# Mutating a minibinder against a RelE/ParE family toxin

The target is a type II toxin-antitoxin system RelE/ParE family toxin from Nitrososphaerota.

Target sequence: MMLKVLAHPSDFLPLYDKLKINPPKNKAMLEAIDNVKQQLENSDNPLGANHKKDTIPKSYIQKYNLQALYHFDMPDGYRLMYTVRRALDGKEALFLELLSHDEYNKLFGYFKKKSH

Starting binder: MIKAEEAIEIIRKSGEIRKSEGIKILLLYELVQRLLRENRNEIEFIVTFIDDKGRRLKVEATARELKEVLEEIMKV

Backbone model:
């Protein structure tokens, strides 16, 4: 059964709506988001990078009530964070956030290995 | 007060409801799906959606109609 794709109404969709205000400036990101949506809608299973549950920050699990976390690499070092969960008619993917490189590193605590 | 069909059209045109508190929308969506699994579509809702500017949209819907409204709110 193919995944239905939904998005977090306060944490993802307002940003997505802002991108659509200026499509030429945001073309690469908009196309990348649409491509992720299309790939997931044609898949029975999650795609992209899988985050094992013991590596996910506990605050993030609690914020979104996560059982699973995945991401896609996006233009300019961004990551599209999403989860998969059961729905009435199968499974659905829920887009959670579009994180910059720095936001992603802050979330996972990866900022300690900078060269300087 | 409006019907679910009208709410869906407003959401498609503007997306203003998307600025409501996302966790409450997701919790309501999970509740509605549970009710539908239990064959409780006879339960009717009157839901007031409030955007971040305090504007109100009052919707009357069955559980199934409300599921459609909530999915439209969350559609990419």
């Amino acid at each position: 059964m193919m995944l239905k794709v939904l998005a977090h109404p306060s944490d993802f969709l307002p940003l997505y709506d802002k991108l659509k205000i200026n499509p030429p400036k945001n073309k690469a990101m908009l196309e990348a988001i649409d491509n992720v949506k299309q790939q997931l809608e044609n898949s029975d299973n999650p795609l992209g990078a899988n985050h094992k549950k013991d590596t996910i920050p506990k605050s993030y699990i609690q914020k979104y009530n996560l059982q699973a976390l995945y991401h896609f690499d996006m233009p300019d070092g961004y990551r599209l964070m999403y989860t998969v969960r059961r729905a009435l008619d199968g499974k659905e993917a829920l887009f959670l956030e579009l994180l910059s490189h720095d936001e992603y590193n802050k979330l996972f605590g990866y900022f300690k290995k900078k060269s300087h | 007060m409006i019907k679910a069909e009208e709410a869906i059209e407003i959401i498609r045109k503007s997306g203003e409801i998307r600025k409501s508190e996302g966790i409450k929308i997701l919790l309501l969506y999970e509740l509605v799906q549970r009710l539908l699994r239990e064959n409780r579509n006879e339960i009717e809702f009157i839901v007031t959606f409030i955007d971040d500017k305090g504007r109100r949209l009052k919707v009357e819907a069955t559980a199934r109609e409300l599921k459609e409204v909530l999915e439209e709110i969350m559609k990419v």

Every structure and every effect on binding described here is computed, not measured.

## Variant 1

The binder mutations p.Tyr29Glu and p.Glu71Val are together predicted to be deleterious. Tyr29, in helix 2, packs against target Leu6 and hydrogen-bonds to target Glu92. Glutamate instead pairs with target Arg85 but puts a negative charge beside Glu92. In helix 3, Val71 gives up a salt bridge to target Lys4. Either change could be responsible. The starting binder remains the baseline, which only a favored variant replaces.

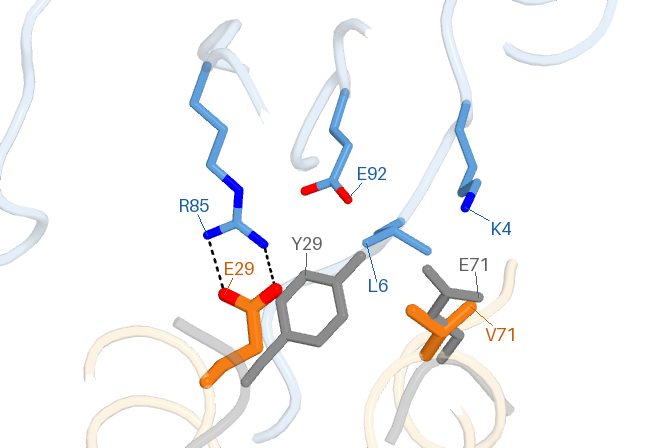
Mutations p.Tyr29Glu and p.Glu71Val, with old side chains gray, new ones orange, and target Lys4, Leu6, Arg85 and Glu92 blue. Each close-up shows one of several predicted models, with close polar atoms joined by dashes; only those that persist from model to model count as bonds in the text.

## Variant 2

The mutation p.Ile73Val is predicted to be neutral. Both side chains only graze target Leu13 from helix 3, so the lost methyl group probably contributes little.

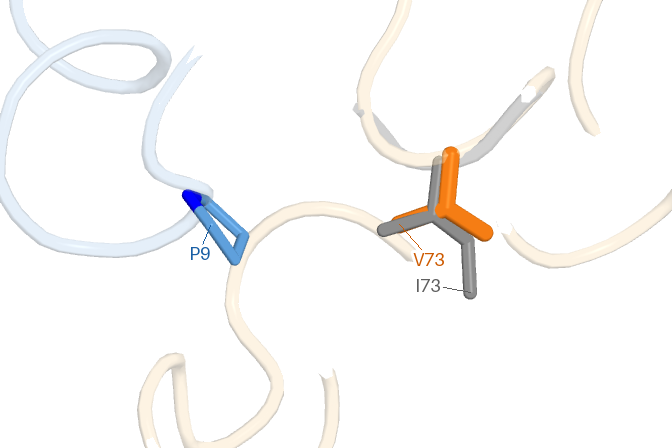
Mutation p.Ile73Val with target Pro9.

## Variant 3

With p.Glu16Arg and p.Leu36Ala, the binder is predicted to bind more tightly. Loop residue Glu16 has no stable partner, whereas arginine lies against target Leu13 and takes over binder Arg18's salt bridge to target Asp17. In helix 2, Ala36 largely withdraws from target Leu88. Arginine plausibly suits the nearby aspartate, but the two effects are not separated. Both mutations enter the baseline.

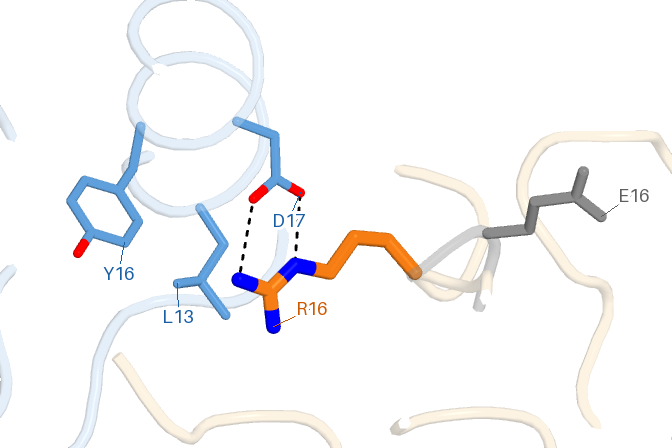
Mutation p.Glu16Arg with target Leu13, Tyr16 and Asp17.

## Variant 4

The pair p.Lys67Ser and p.Glu71Val is disfavored by the calculation. Ser67 removes a helix 3 positive charge from beside target Lys4, but Val71 cannot keep the salt bridge to that lysine. The loss may outweigh the relief.

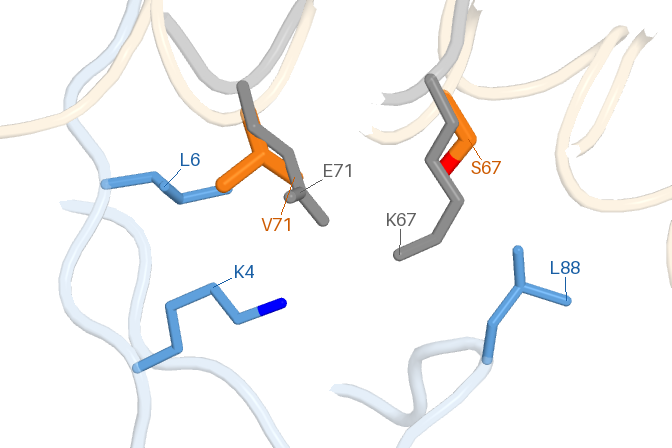
Mutations p.Lys67Ser and p.Glu71Val with target Lys4, Leu6 and Leu88.

## Variant 5

A binder carrying p.Gly22Glu and p.Lys67Leu is predicted to bind more weakly. Leu67 trades the like-charge approach to target Lys4 for packing against target Leu88. Loop position 22 still hydrogen-bonds to target Ser10, but now brings a carboxylate near target Asp11, a possible source of repulsion.

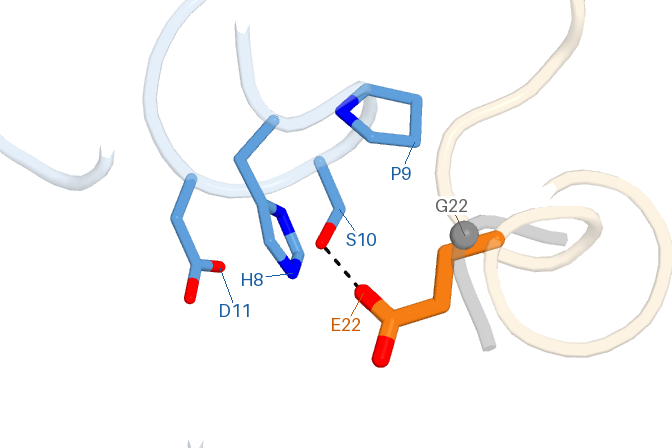
Mutation p.Gly22Glu with target His8, Pro9, Ser10 and Asp11.

## Variant 6

Combining p.Arg16Glu and p.Gly22Arg is predicted to be strongly deleterious. Binder position 16 now faces target Asp17 with a like charge instead of a salt bridge. Arg22 contacts target Pro9, Ser10 and Pro14, while binder Lys19 lets go of Ser10. Both the charge reversal and the loss of glycine may contribute.

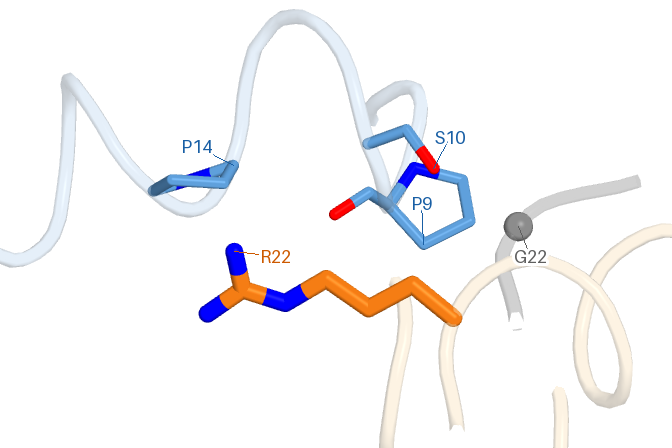
Mutation p.Gly22Arg with target Pro9, Ser10 and Pro14.

## Variant 7

The calculation disfavors p.Ile25Thr. Either side chain rests against target Pro9 from helix 2, and binder Glu30 even regains a salt bridge to target Arg85, so the contacts do not explain the result.

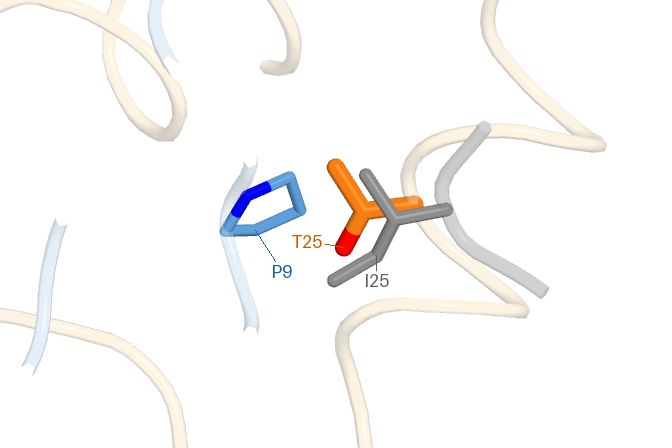
Mutation p.Ile25Thr with target Pro9.

## Variant 8

With p.Arg16Phe, the binder is predicted to bind more weakly. Arginine's contacts with target Leu13 and Asp17 disappear, and phenylalanine finds no lasting replacement. This suggests that the site rewards a polar partner for Asp17 more than bulk alone.

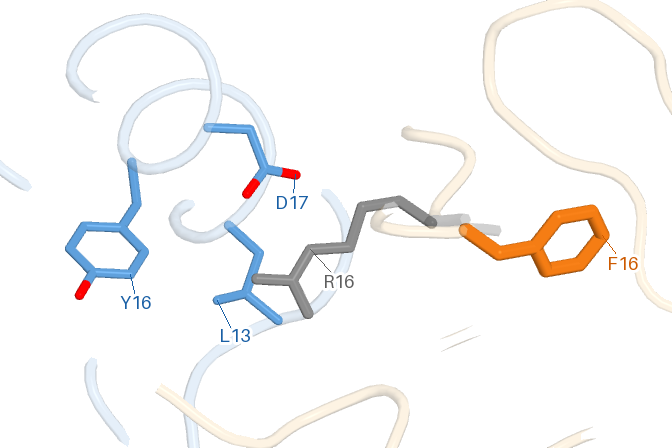
Mutation p.Arg16Phe with target Leu13, Tyr16 and Asp17.

## Variant 9

Together, p.Leu27Glu and p.Lys67Leu are predicted to be beneficial, and both join the baseline. Leu67 again meets target Leu88 and removes a positive charge near target Lys4. Position 27, in helix 2, makes no consistent contact before or after. Binder Arg18 and Glu30 recover salt bridges to target Asp17 and Arg85, respectively. Leu67 is a tempting explanation, but it also appears in disfavored variant 5, so credit stays with the pair.

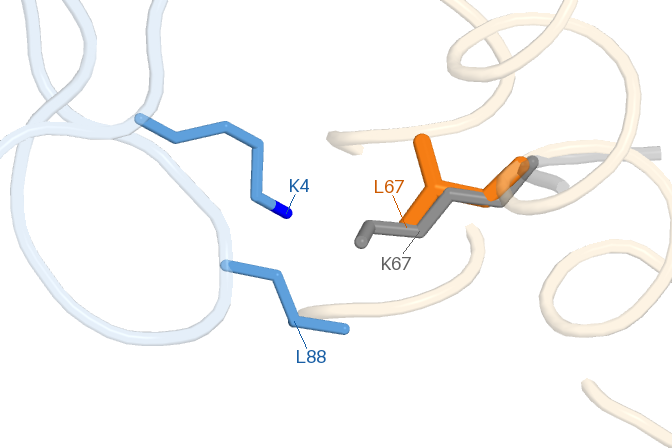
Mutation p.Lys67Leu with target Lys4 and Leu88.

## Variant 10

Predicted binding is essentially unchanged by p.Ile73Met. Methionine, like isoleucine and valine, merely brushes target Leu13, consistent with a peripheral position.

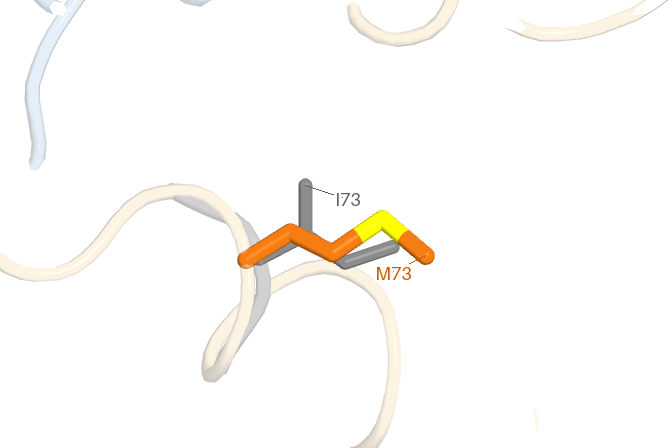
Mutation p.Ile73Met, with no target residue near enough to draw.

## Variant 11

The variant with p.Met74Phe and p.Val76Gln is predicted to bind far more weakly. In the baseline, Met74 of helix 3 lies against target Leu6 and Pro9 and shares a backbone hydrogen bond with target Ala7. Terminal Val76 nestles among target Ala7, Tyr16, Lys37 and Phe95. Neither replacement holds a contact, and the binder shifts on the target. A rigid ring, a polar amide or both may fit this largely nonpolar surface poorly.

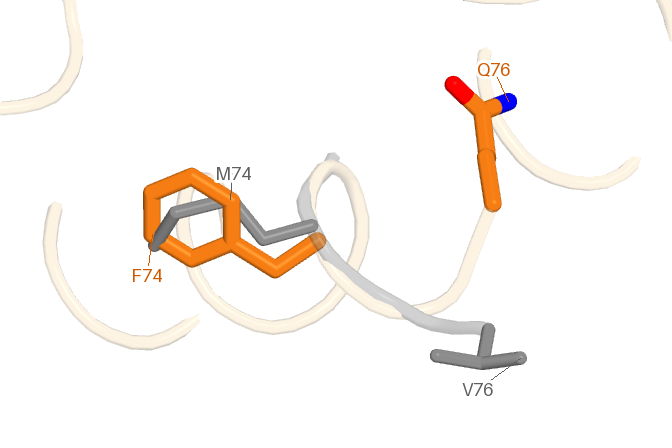
Mutations p.Met74Phe and p.Val76Gln, with the old binder overlaid on the new pose and no target residue near enough to draw.

## Variant 12

The calculation strongly disfavors p.Arg64Leu with p.Val76Asp. The binder can no longer be placed reliably, so new contacts cannot be read. Arg64, in helix 3, only skims target Leu88, which makes a charge in Val76's largely hydrophobic site the likelier, though unproven, cause.

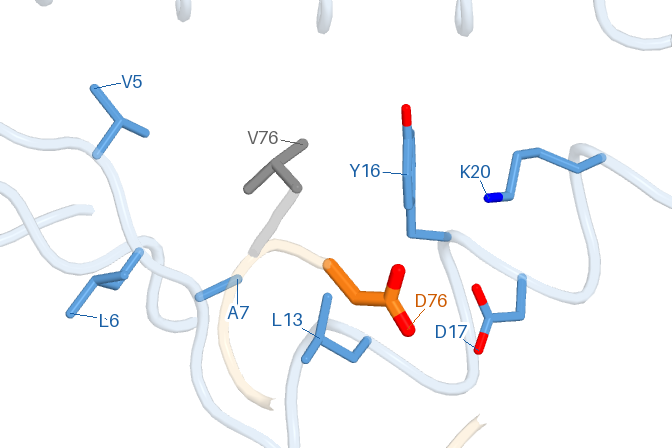
Mutation p.Val76Asp overlaid on the baseline pose, with target residues including Ala7, Leu13 and Tyr16.

## Variant 13

The combination of p.Ile25Ala and p.Leu26Gln is predicted to be neutral and is not kept. Both helix 2 positions still touch target Pro9, and Gln26 retains target His8 while losing target Leu94. Binder Arg16 also loses its salt bridge, which suggests that this pairing is dispensable here.

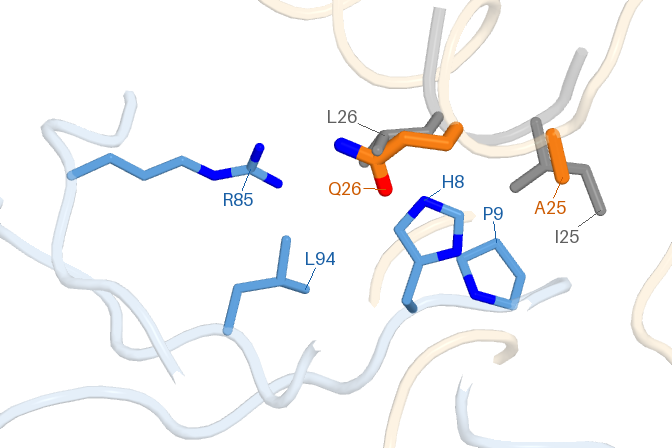
Mutations p.Ile25Ala and p.Leu26Gln with target His8, Pro9, Arg85 and Leu94.

## Variant 14

Introducing p.Arg18Tyr leaves predicted binding about the same. This strand 1 residue exchanges its salt bridge to target Asp17 for a hydrogen bond, keeps touching target Pro14 and adds packing against target Leu13. The trade appears even, and Arg18 stays.

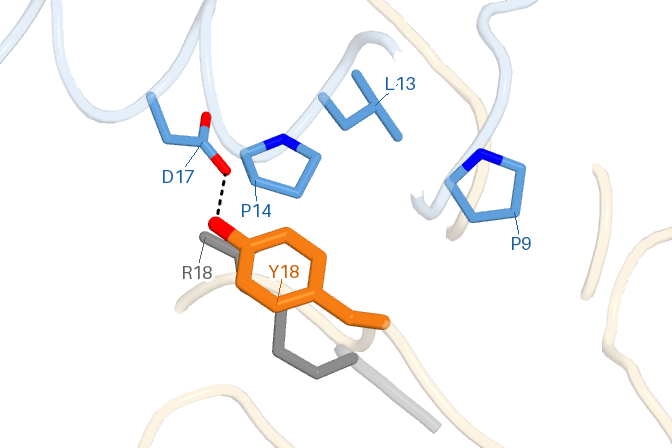
Mutation p.Arg18Tyr with target Pro9, Leu13, Pro14 and Asp17.

## Variant 15

The mutations p.Tyr29Lys and p.Glu71Gln are jointly predicted to be deleterious. Lys29 forms a salt bridge to target Glu92 but lacks tyrosine's packing against target Leu6. Uncharged Gln71 loses the bridge to target Lys4 and hardly reaches Leu6. The new ion pair apparently cannot repay these losses.

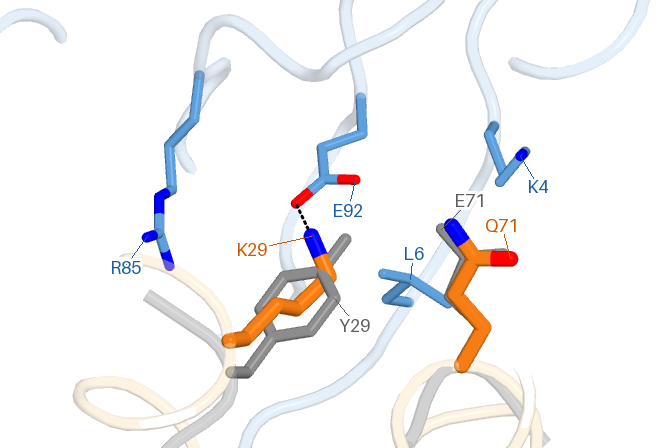
Mutations p.Tyr29Lys and p.Glu71Gln with target Lys4, Leu6, Arg85 and Glu92.

## Variant 16

On the current baseline, p.Ile25Thr is favored by the calculation and is carried forward. Contact with target Pro9 persists. Binder Arg16 switches from a salt bridge with target Asp17 to a hydrogen bond with its backbone, and binder Arg18 replaces it against target Leu13. The same mutation is disfavored in variant 7, so its effect seems to depend on the surrounding sequence, in a way its own contact does not explain.

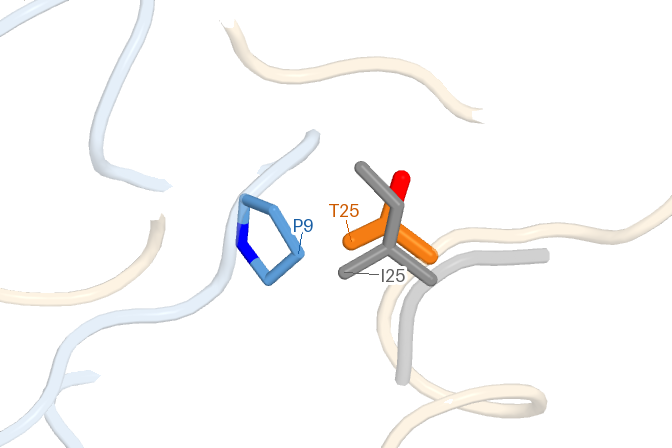
Mutation p.Ile25Thr with target Pro9.

## Variant 17

The mutation p.Ala36Gly is predicted to be strongly deleterious. In this baseline Ala36 sits against target Leu88, which glycine scarcely reaches. Contacts with target His8, Asp17 and Lys37 are also reduced. Glycine favors helices much less than alanine does, so a loosened helix 2 may add to the lost packing.

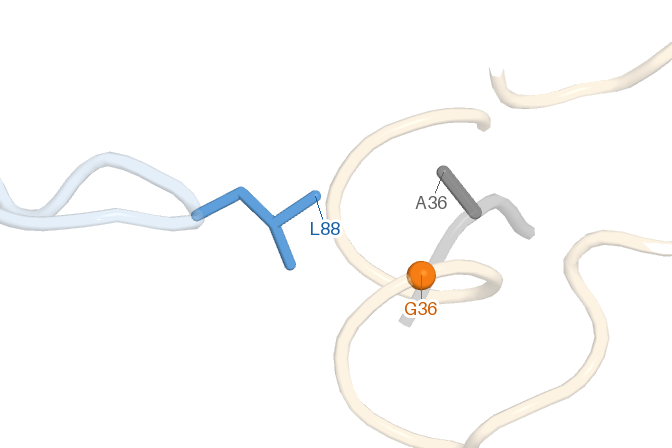
Mutation p.Ala36Gly with target Leu88.

## Variant 18

With p.Tyr29Gln and p.Leu67Glu, the binder is predicted to bind much more weakly. Gln29 hydrogen-bonds to target Arg85 and Glu92 but leaves target Leu6, while Glu67 abandons target Leu88. Polar groups seem a poor exchange for this hydrophobic packing, although neither mutation is tested alone.

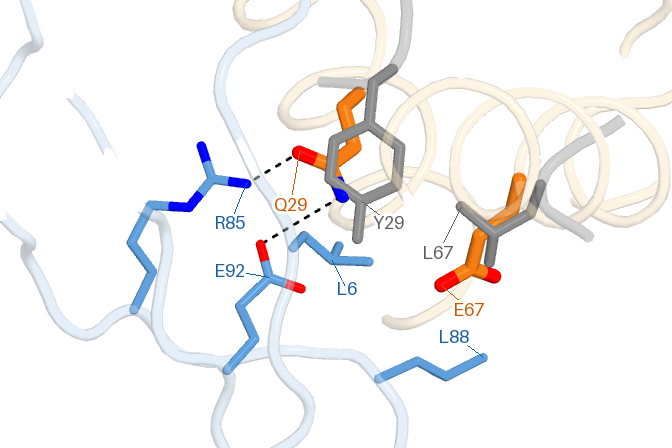
Mutations p.Tyr29Gln and p.Leu67Glu with target Leu6, Arg85, Leu88 and Glu92.

## The final design

Variant 16 is the best overall and is predicted to bind far more tightly than the starting binder, with a confidently modelled interface. It carries p.Glu16Arg, p.Ile25Thr, p.Leu27Glu, p.Leu36Ala and p.Lys67Leu.

Final sequence: MIKAEEAIEIIRKSGRIRKSEGIKTLELYELVQRLARENRNEIEFIVTFIDDKGRRLKVEATARELLEVLEEIMKV

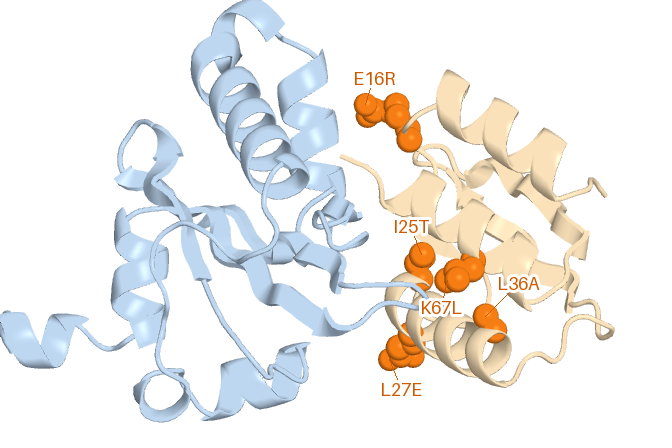
The final complex, with the target pale blue, the binder pale orange and side chains that differ from the start as orange spheres.

## What this target wants from a binder

The predictions favor nonpolar packing along the target's strands, flanked by matched polar groups. Binder Met74 covers target Leu6 and Pro9, while binder Val76 sits against target Tyr16 and Phe95. Binder Tyr29 offers both a ring for target Leu6 and a hydrogen bond for target Glu92, and binder Glu71 supplies an acid for target Lys4. These four positions are only mutated in pairs, so their individual importance is inferred.

Near target Leu88, the calculation favors designs with alanine at binder position 36 and leucine at 67. Near target Asp17, it prefers arginine at binder position 16 and accepts arginine or tyrosine at 18. Binder position 73 tolerates the hydrophobic swaps tried, whereas the value of threonine at 25 depends on context.

The predictions argue most directly against glycine at binder position 36 and phenylalanine at 16. Paired mutations also caution against replacing binder Gly22, Tyr29, Glu71 or Met74, making position 76 polar or charged, and placing acids beside target Asp11, Asp17 or Glu92.